The starting design was a nanobody directed against a helix-turn-helix domain-containing protein from Hyphomicrobiales, and it lay against the target's helices using both its loops and its framework.

Target sequence: MKPVPMLPDEIIRIKEAAFRAGVCVRTIRRWNQVHAIGRQSGAGAPLQISAIALEMVMEGDIAALERLRLNDRMHPDVRRYIDRVGVPL

Starting nanobody: QVQLQESGGGLVQPGGSLRLSCAASGSSISNFLVGWYRQAPGKQRELVAAISSGGRTLYADSVKGRFTISRDNAKNTVYLQMNSLKPEDTAVYYCTAYDKAIRQYYWGQGTQVTVSS

The two are predicted to dock like this:
């Protein structure tokens, strides 16, 4: 599964993702295995997580997540998450 | 809607201290996750500190032991006490509040902190 595309201001680290979601780091790793909400630039690099995709997973909105994966950021179903997080378009 | 206003930024010498404030208006943030981010020129925005409604905290490794986040729910205000400031702490500091019930983030306009001789 292709990792979701991310803009620099949307990237958060795994501890921050866990803190925002109110879950443990293991849960964030499991969500990444299932949904590919994160990426690594190489072995040993920190996992970069999409703050936008994190909100979609927490809401169970898989349709919006797949639109984001296709970089369909202008679609209203994706924009509502971008606007809620408050990142630049 | 919640509006956030940062204050307390400025120019300070290395080793100095500043206290940032983030006053919220529009509604109470007592049940929100609140925090501070910073962005230096040419760098990505990074988490500095966050505090949950229950009082749990998270700090970036680069600020642990030097910075303290706190909240005063009666004043609807979040604070960041910054001690032992270093030039690498120079950035625009943004307050954020997260309403977990509706998954809505609110961001302030930012306040400049400059640590220089």
């Amino acid at each position: 599964m292709k990792p979701v595309p991310m803009l620099p201001d949307e990237i958060i680290r795994i501890k921050e993702a866990a803190f925002r979601a109110g879950v443990c780091v293991r849960t964030i790793r499991r969500w990444n295995q299932v949904h590919a909400i994160g990426r690594q630039s190489g072995a040993g690099a920190p996992l970069q997580i999409s703050a936008i995709a994190l909100e979609m997973v927490m809401e169970g909105d898989i349709a919006a997540l797949e639109r984001l994966r296709l970089n369909d950021r202008m679609h209203p179903d994706v924009r509502r998450y971008i606007d809620r997080v408050g990142v630049p378009l | 809607q919640v509006q956030l206003q940062e204050s307390g930024g400025g120019l300070v010498q290395p080793g100095g201290s500043l206290r940032l404030s983030c006053a919220a208006s529009g509604s109470s943030i007592s049940n929100f996750l609140v925090g501070w981010y910073r962005q230096a020129p040419g760098k990505q925005r990074e988490l500095v500190a966050a505090i949950s409604s229950g009082g749990r905290t998270l700090y970036a490794d680069s600020v642990k032991g030097r910075f303290t986040i706190s909240r005063d729910n009666a004043k609807n205000t979040v604070y960041l006490q910054m001690n032992s400031l270093k030039p690498e702490d120079t950035a625009v500091y943004y307050c954020t509040a997260y309403d977990k019930a509706i998954r809505q983030y609110y961001w302030g306009q930012g306040t400049q902190v400059t640590v220089s001789s």

Residues are numbered sequentially along each chain, not by an antibody scheme. The binder's Leu33 in CDR1 and Ala50, Arg56 and Leu58 in CDR2 gathered around target Phe19, while framework Tyr37 hydrogen-bonded to target Glu16 and Arg20. CDR3 reached across target Glu55, Met58, Arg84 and Val85. All structures and binding changes were computed, and none was checked by measurement. Each variant was made from the best design up to that point, called the parent.

The first variant changed leucine 33, which rested against target Phe19, to isoleucine. Predicted binding was essentially unchanged, and the parent was kept. Ile33 still met Phe19 and also reached target Arg20, suggesting that either hydrophobic isomer could serve here.

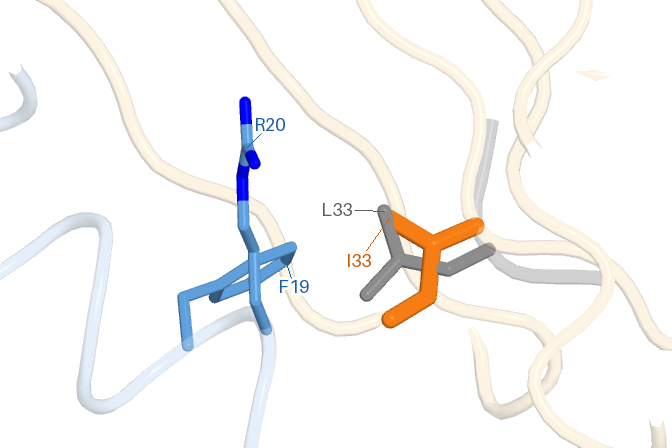
Leucine 33 to isoleucine beside target Phe19 and Arg20, with the old side chain gray, the new one orange and target residues blue. Only one of the repeated predictions is pictured each time, with dashes for its possible hydrogen bonds; only those that persist from model to model count as bonds in the text.

Leucine 58, another neighbor of target Phe19, was mutated to tyrosine. This was expected to reduce affinity. The variant could not be placed reliably on the target; perhaps the larger, rigid ring did not fit beside Phe19.

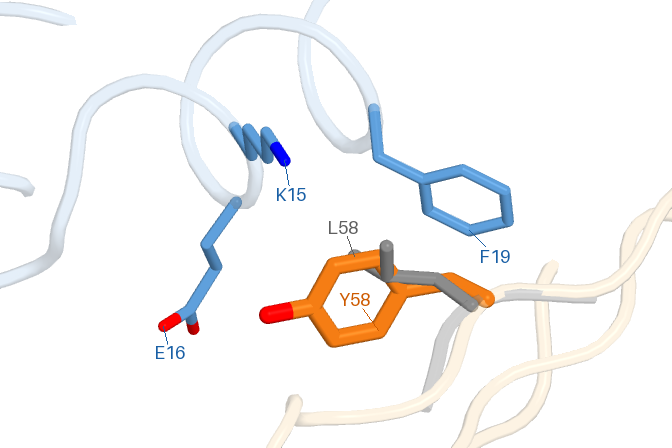
Leucine 58 to tyrosine, with target Lys15, Glu16 and Phe19.

In CDR3, glutamine 104 to arginine replaced a residue that leaned on target Arg84 and hydrogen-bonded to its backbone. Predicted binding stayed about level, and the mutation was not retained. Arg104 only grazed target Asp83 and Arg84, and binder Arg103 lost its hydrogen bond to the target's Met58 backbone. The contacts did not explain why these losses cost so little.

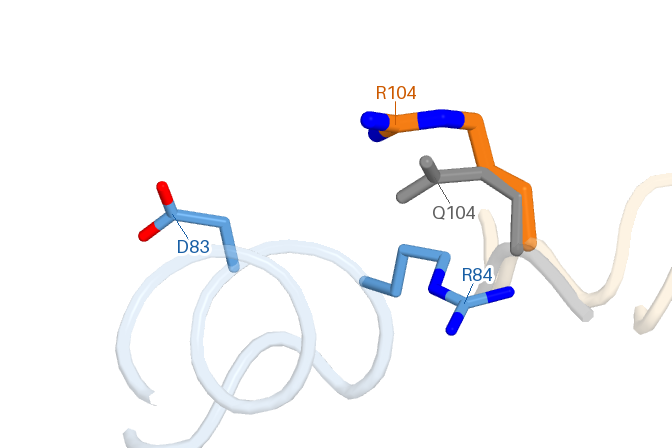
Glutamine 104 to arginine, with target Asp83 and Arg84.

The next variant combined threonine 57 to tryptophan, leucine 58 to glutamine and tyrosine 98 to asparagine. Thr57 had brushed target Phe19, Leu58 had packed against it, and Tyr98 had hydrogen-bonded to target Glu55. Predicted binding was improved, and this became the parent.

Trp57 remained peripheral, Gln58 contacted target Lys15 and Phe19 and bonded to the Lys15 backbone, and Asn98 had no lasting target contact. Binder Asp61 gained a salt bridge to target Lys15, although binder Arg56 drew back from Phe19 and Tyr105 lost a hydrogen bond to target Arg20. Binder Arg103 switched its hydrogen bond from the backbone of target Met58 to that of Arg20 and formed a salt bridge with Glu55. Removing the tyrosine may have freed Glu55 for this pairing, but no mutation was tested alone.

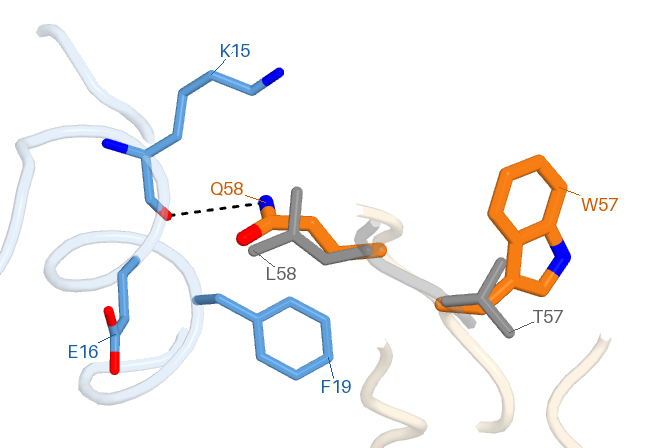
Leucine 58 to glutamine and threonine 57 to tryptophan, with target Lys15, Glu16 and Phe19.

Tryptophan 57 to threonine, glutamine 58 to asparagine and arginine 103 to lysine came next. The first two positions lay near target Phe19, while Arg103 paired with target Glu55 and bonded to the Arg20 backbone. Predicted binding was sharply reduced, with no dependable pose. Lysine keeps the charge but lacks arginine's broad hydrogen-bonding group, which may have mattered alongside the CDR2 changes.

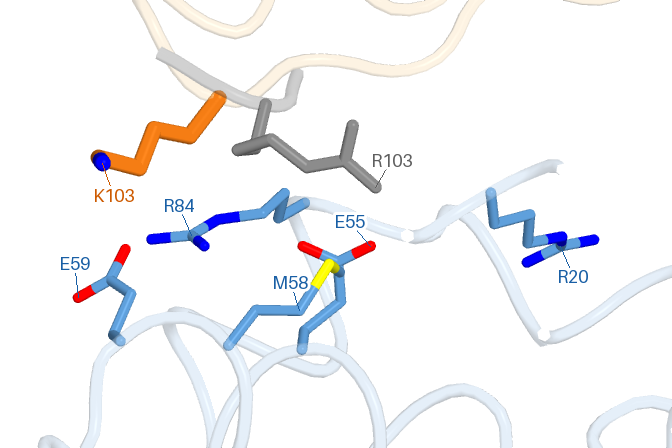
Arginine 103 to lysine, with target Arg20, Glu55, Met58, Glu59 and Arg84.

Glutamine 58 to arginine and glutamine 104 to lysine altered residues that bonded to the target backbone, the former at Lys15 and the latter at Asp83 and Arg84. The pair was expected to reduce affinity. Arg58 still touched target Lys15 and Phe19 but made no hydrogen bond, and Lys104 kept only the bond to Asp83. Adding positive charge beside the target's Lys15 and Arg84 may have compounded these losses.

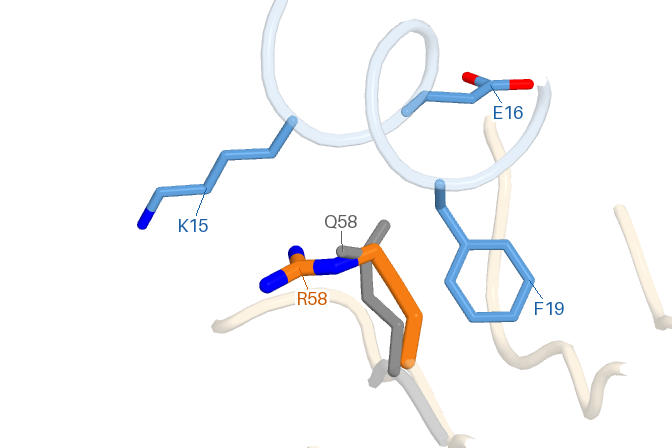
Glutamine 58 to arginine, with target Lys15, Glu16 and Phe19.

Another variant carried isoleucine 51 to valine and serine 52 to proline, both at the fringe of target Phe19, plus arginine 103 to serine at the salt bridge with target Glu55. Predicted binding fell steeply, and the modelled placement was uncertain. Serine probably could not replace arginine's reach or charge, and proline may also have distorted CDR2.

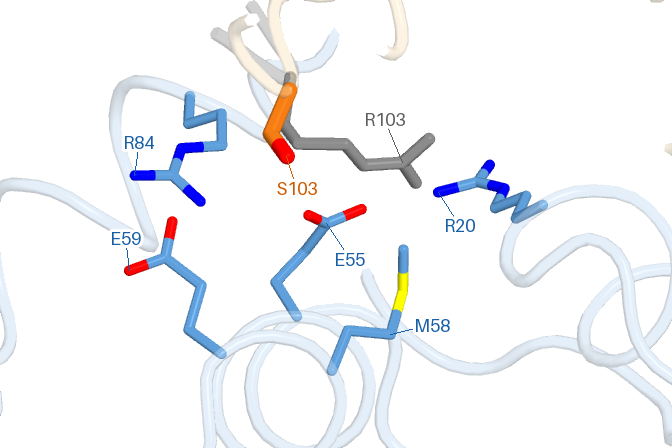
Arginine 103 to serine, with target Arg20, Glu55, Met58, Glu59 and Arg84.

Leucine 33 to isoleucine was then joined by serine 52 to threonine and arginine 56 to tyrosine. Leu33 had sat against target Phe19, while the other two skimmed it, Arg56 also brushing target Gly22. This was expected to reduce affinity greatly, and no reliable complex emerged. Since Ile33 had been tolerated in the starting design, the CDR2 mutations or the combination seemed the likelier cause.

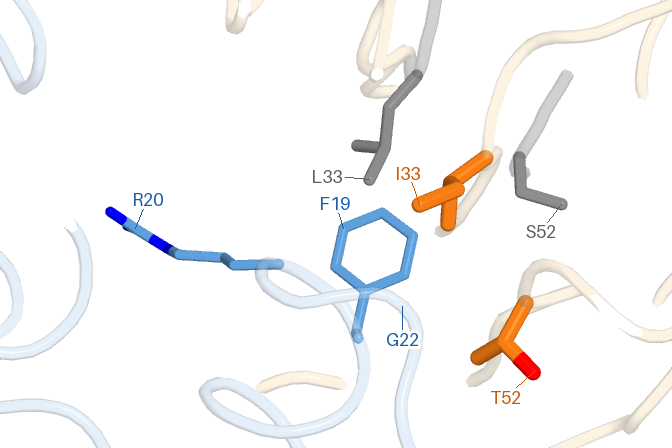
Leucine 33 to isoleucine and serine 52 to threonine, with target Phe19, Arg20 and Gly22.

Alanine 50, whose methyl group met target Phe19, was changed to aspartate on its own. Predicted binding was greatly reduced. No trustworthy pose was found, but the likely penalty was burying a charged carboxylate against a nonpolar ring.

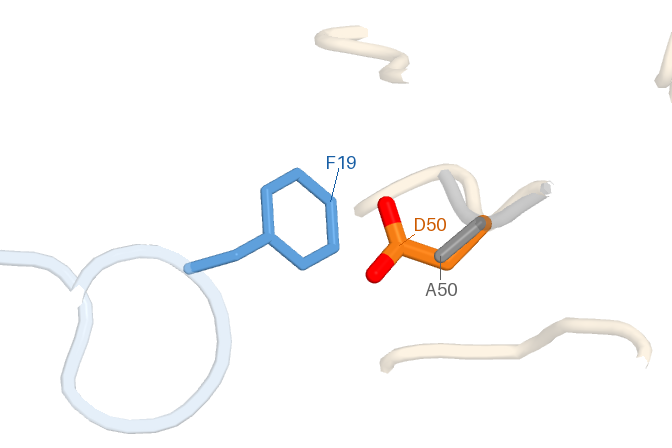
Alanine 50 to aspartate, overlaid on the parent's pose beside target Phe19.

Leucine 33 to tryptophan and alanine 50 to valine, both facing target Phe19, were combined with tyrosine 105 to methionine. Tyr105 had lain against target Arg20, Arg84 and Val85, its backbone bonded to that of Arg84. Predicted binding was much reduced. The nanobody shifted: Trp33 reached target Gly22 and Val23, all the new side chains met Phe19, and binder Tyr37 and Arg103 lost their hydrogen bonds to target Arg20. Extra packing around Phe19 apparently did not compensate for the disruption elsewhere.

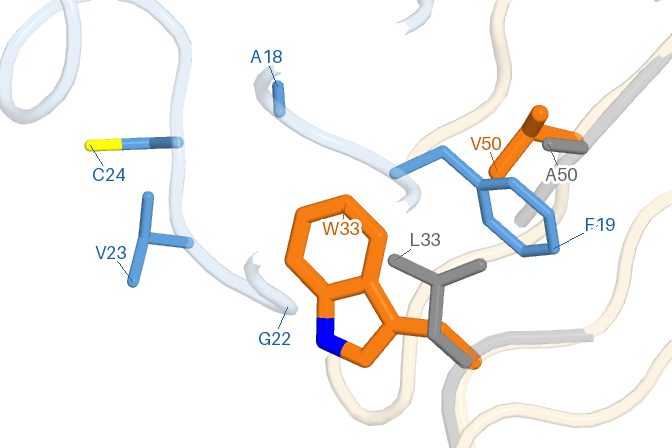
Leucine 33 to tryptophan and alanine 50 to valine, with the parent overlaid on the new pose near target Phe19, Gly22 and Val23.

The following variant made isoleucine 51 to phenylalanine, glutamine 104 to glutamate and tyrosine 105 to aspartate mutations. Ile51 had scarcely reached target Phe19, whereas the CDR3 pair held target Arg84. A large reduction in affinity was expected, and the binding geometry was unresolved. Although acids might seem suited to an arginine, these removed an aromatic surface and an amide able to donate hydrogen bonds, possibly outweighing any attraction.

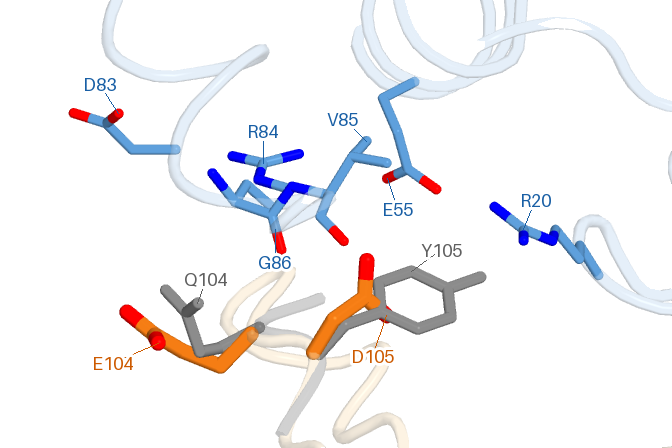
Tyrosine 105 to aspartate and glutamine 104 to glutamate, overlaid on the parent's pose near target Arg20, Asp83, Arg84 and Val85.

Isoleucine 102, in only glancing contact with target Arg84, was mutated to alanine. Predicted binding was reduced. Ala102 touched Arg84 just as lightly, so the contacts offered no explanation, though isoleucine may have supported the shape of CDR3.

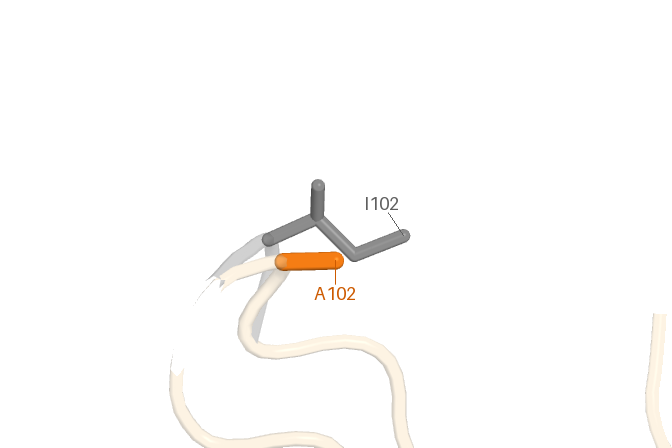
Isoleucine 102 to alanine, with no target residue close enough to be drawn.

Glutamine 58 to methionine, isoleucine 102 to valine and tyrosine 105 to leucine were tried together. Gln58 had engaged target Lys15 and Phe19, Ile102 had grazed target Arg84, and Tyr105 had spanned target Arg20, Arg84 and Val85. Predicted binding dropped markedly, leaving no credible pose. Loss of the Tyr105 ring was a plausible contributor, but could not be separated from the other changes.

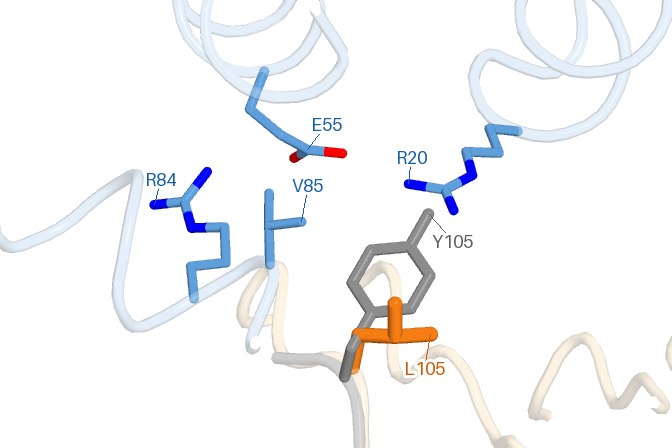
Tyrosine 105 to leucine, overlaid on the parent's pose near target Arg20, Glu55, Arg84 and Val85.

Leucine 33 to serine and alanine 50 to asparagine changed residues resting on target Phe19, while arginine 103 to isoleucine changed the partner of target Glu55. Together they were expected to reduce affinity severely. The complex could not be modelled with confidence, perhaps because polar groups now faced the ring and a nonpolar one faced the acid.

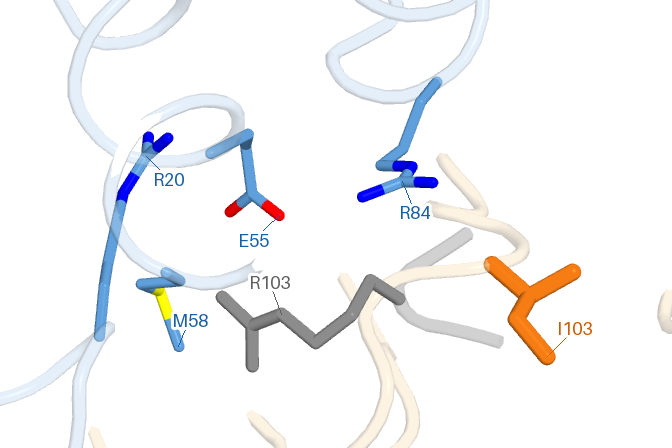
Arginine 103 to isoleucine, overlaid on the parent's pose near target Arg20, Glu55, Met58 and Arg84.

Glutamine 58 to leucine restored the starting residue where glutamine had touched target Phe19 and bonded to the Lys15 backbone. This was expected to enhance affinity, and the variant became the parent. Leu58 packed against both target residues and binder Arg56 returned to Phe19. Binder Asp61 lost its salt bridge, while binder Arg45 no longer sat near the like charge of target Arg20. Leucine's nonpolar fit was apparently worth more than the hydrogen bond, which implied that the earlier gain came from Trp57, Asn98 or both.

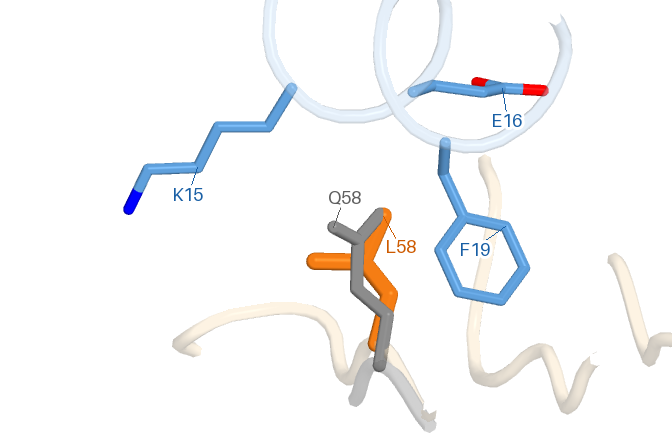
Glutamine 58 to leucine, with target Lys15, Glu16 and Phe19.

Alanine 50 to leucine was paired with isoleucine 51 to leucine; Ala50 had contacted target Phe19 directly and Ile51 only marginally. Predicted binding was improved, and both mutations passed into the new parent. Leu50 lay against Phe19, Leu51 stayed marginal, and binder Ser52 now packed against the ring too. Binder Lys64 was also no longer close to target Lys15. Fuller hydrophobic cover of Phe19 was a likely reason, although neither mutation was isolated.

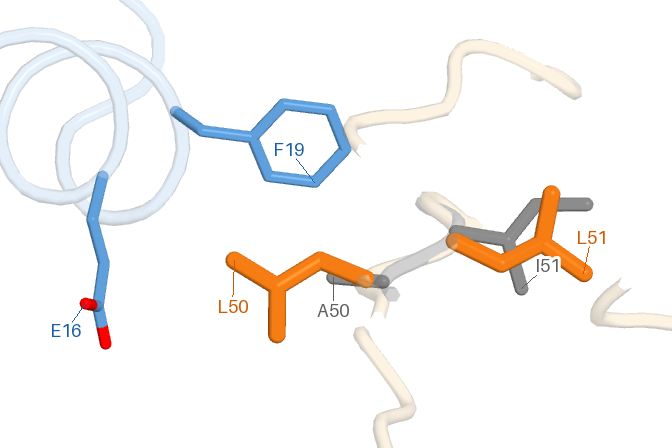
Alanine 50 to leucine and isoleucine 51 to leucine, with target Glu16 and Phe19.

Tryptophan 57 to isoleucine, at the edge of target Phe19, was combined with arginine 103 to asparagine, where arginine had engaged target Arg20, Glu55, Met58 and Arg84. Predicted binding was reduced, so the parent stood. Ile57 remained peripheral, and Asn103 made only faint contacts, probably being too short and lacking the charge for Glu55. Binder Lys100 picked up a bond to the target's Arg20 backbone, but binder Gln104 lost its bond to target Asp83.

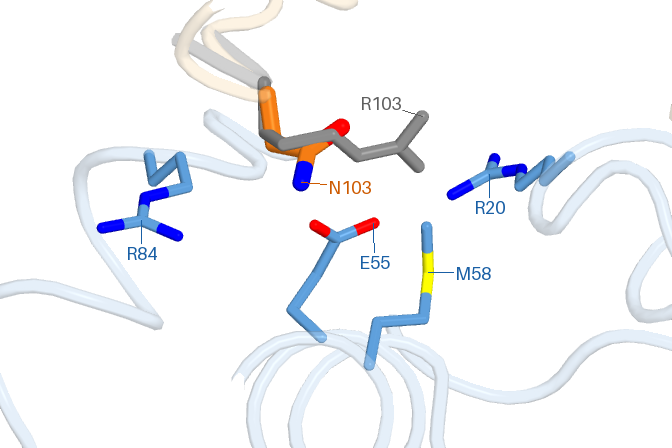
Arginine 103 to asparagine, with target Arg20, Glu55, Met58 and Arg84.

The best design overall therefore carried alanine 50 to leucine, isoleucine 51 to leucine, threonine 57 to tryptophan and tyrosine 98 to asparagine. Its predicted binding was greatly improved over the start, and its interface was modelled with confidence.

Final nanobody: QVQLQESGGGLVQPGGSLRLSCAASGSSISNFLVGWYRQAPGKQRELVALLSSGGRWLYADSVKGRFTISRDNAKNTVYLQMNSLKPEDTAVYYCTANDKAIRQYYWGQGTQVTVSS

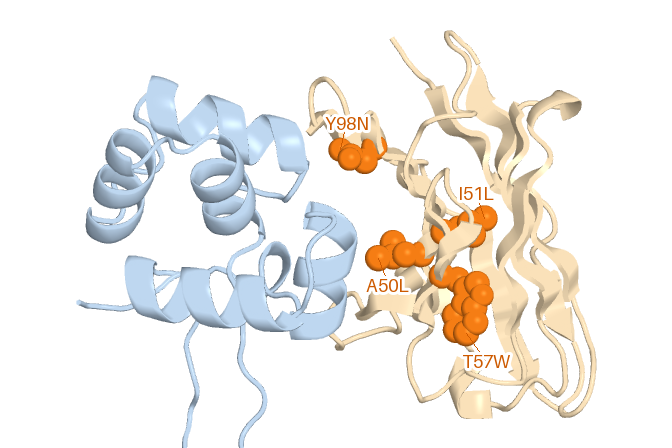
The whole final complex, with the target pale blue, the binder pale orange and side chains that differ from the start as orange spheres.

The predictions favored a binder that surrounded target Phe19 with aliphatic side chains, ideally leucines at positions 33, 50 and 58. In CDR3 they favored a long, positive Arg103 for target Glu55, a neutral hydrogen-bond donor in Gln104 for the target's Asp83 and Arg84 backbone, and an aromatic Tyr105 against target Arg20, Arg84 and Val85, though this evidence came mostly from combined mutations. Ile102, Leu51 and the Trp57 and Asn98 pair were worth keeping despite little direct contact. Framework Tyr37 and Leu47 met target Glu16, and binder Trp107 bonded to the target's Val85 backbone, but these were never varied. The predictions disfavored an acid at position 50, tyrosine at 58 and alanine at 102, along with combinations that replaced Arg103 or Tyr105 or added positive charge beside both Lys15 and Arg84 of the target.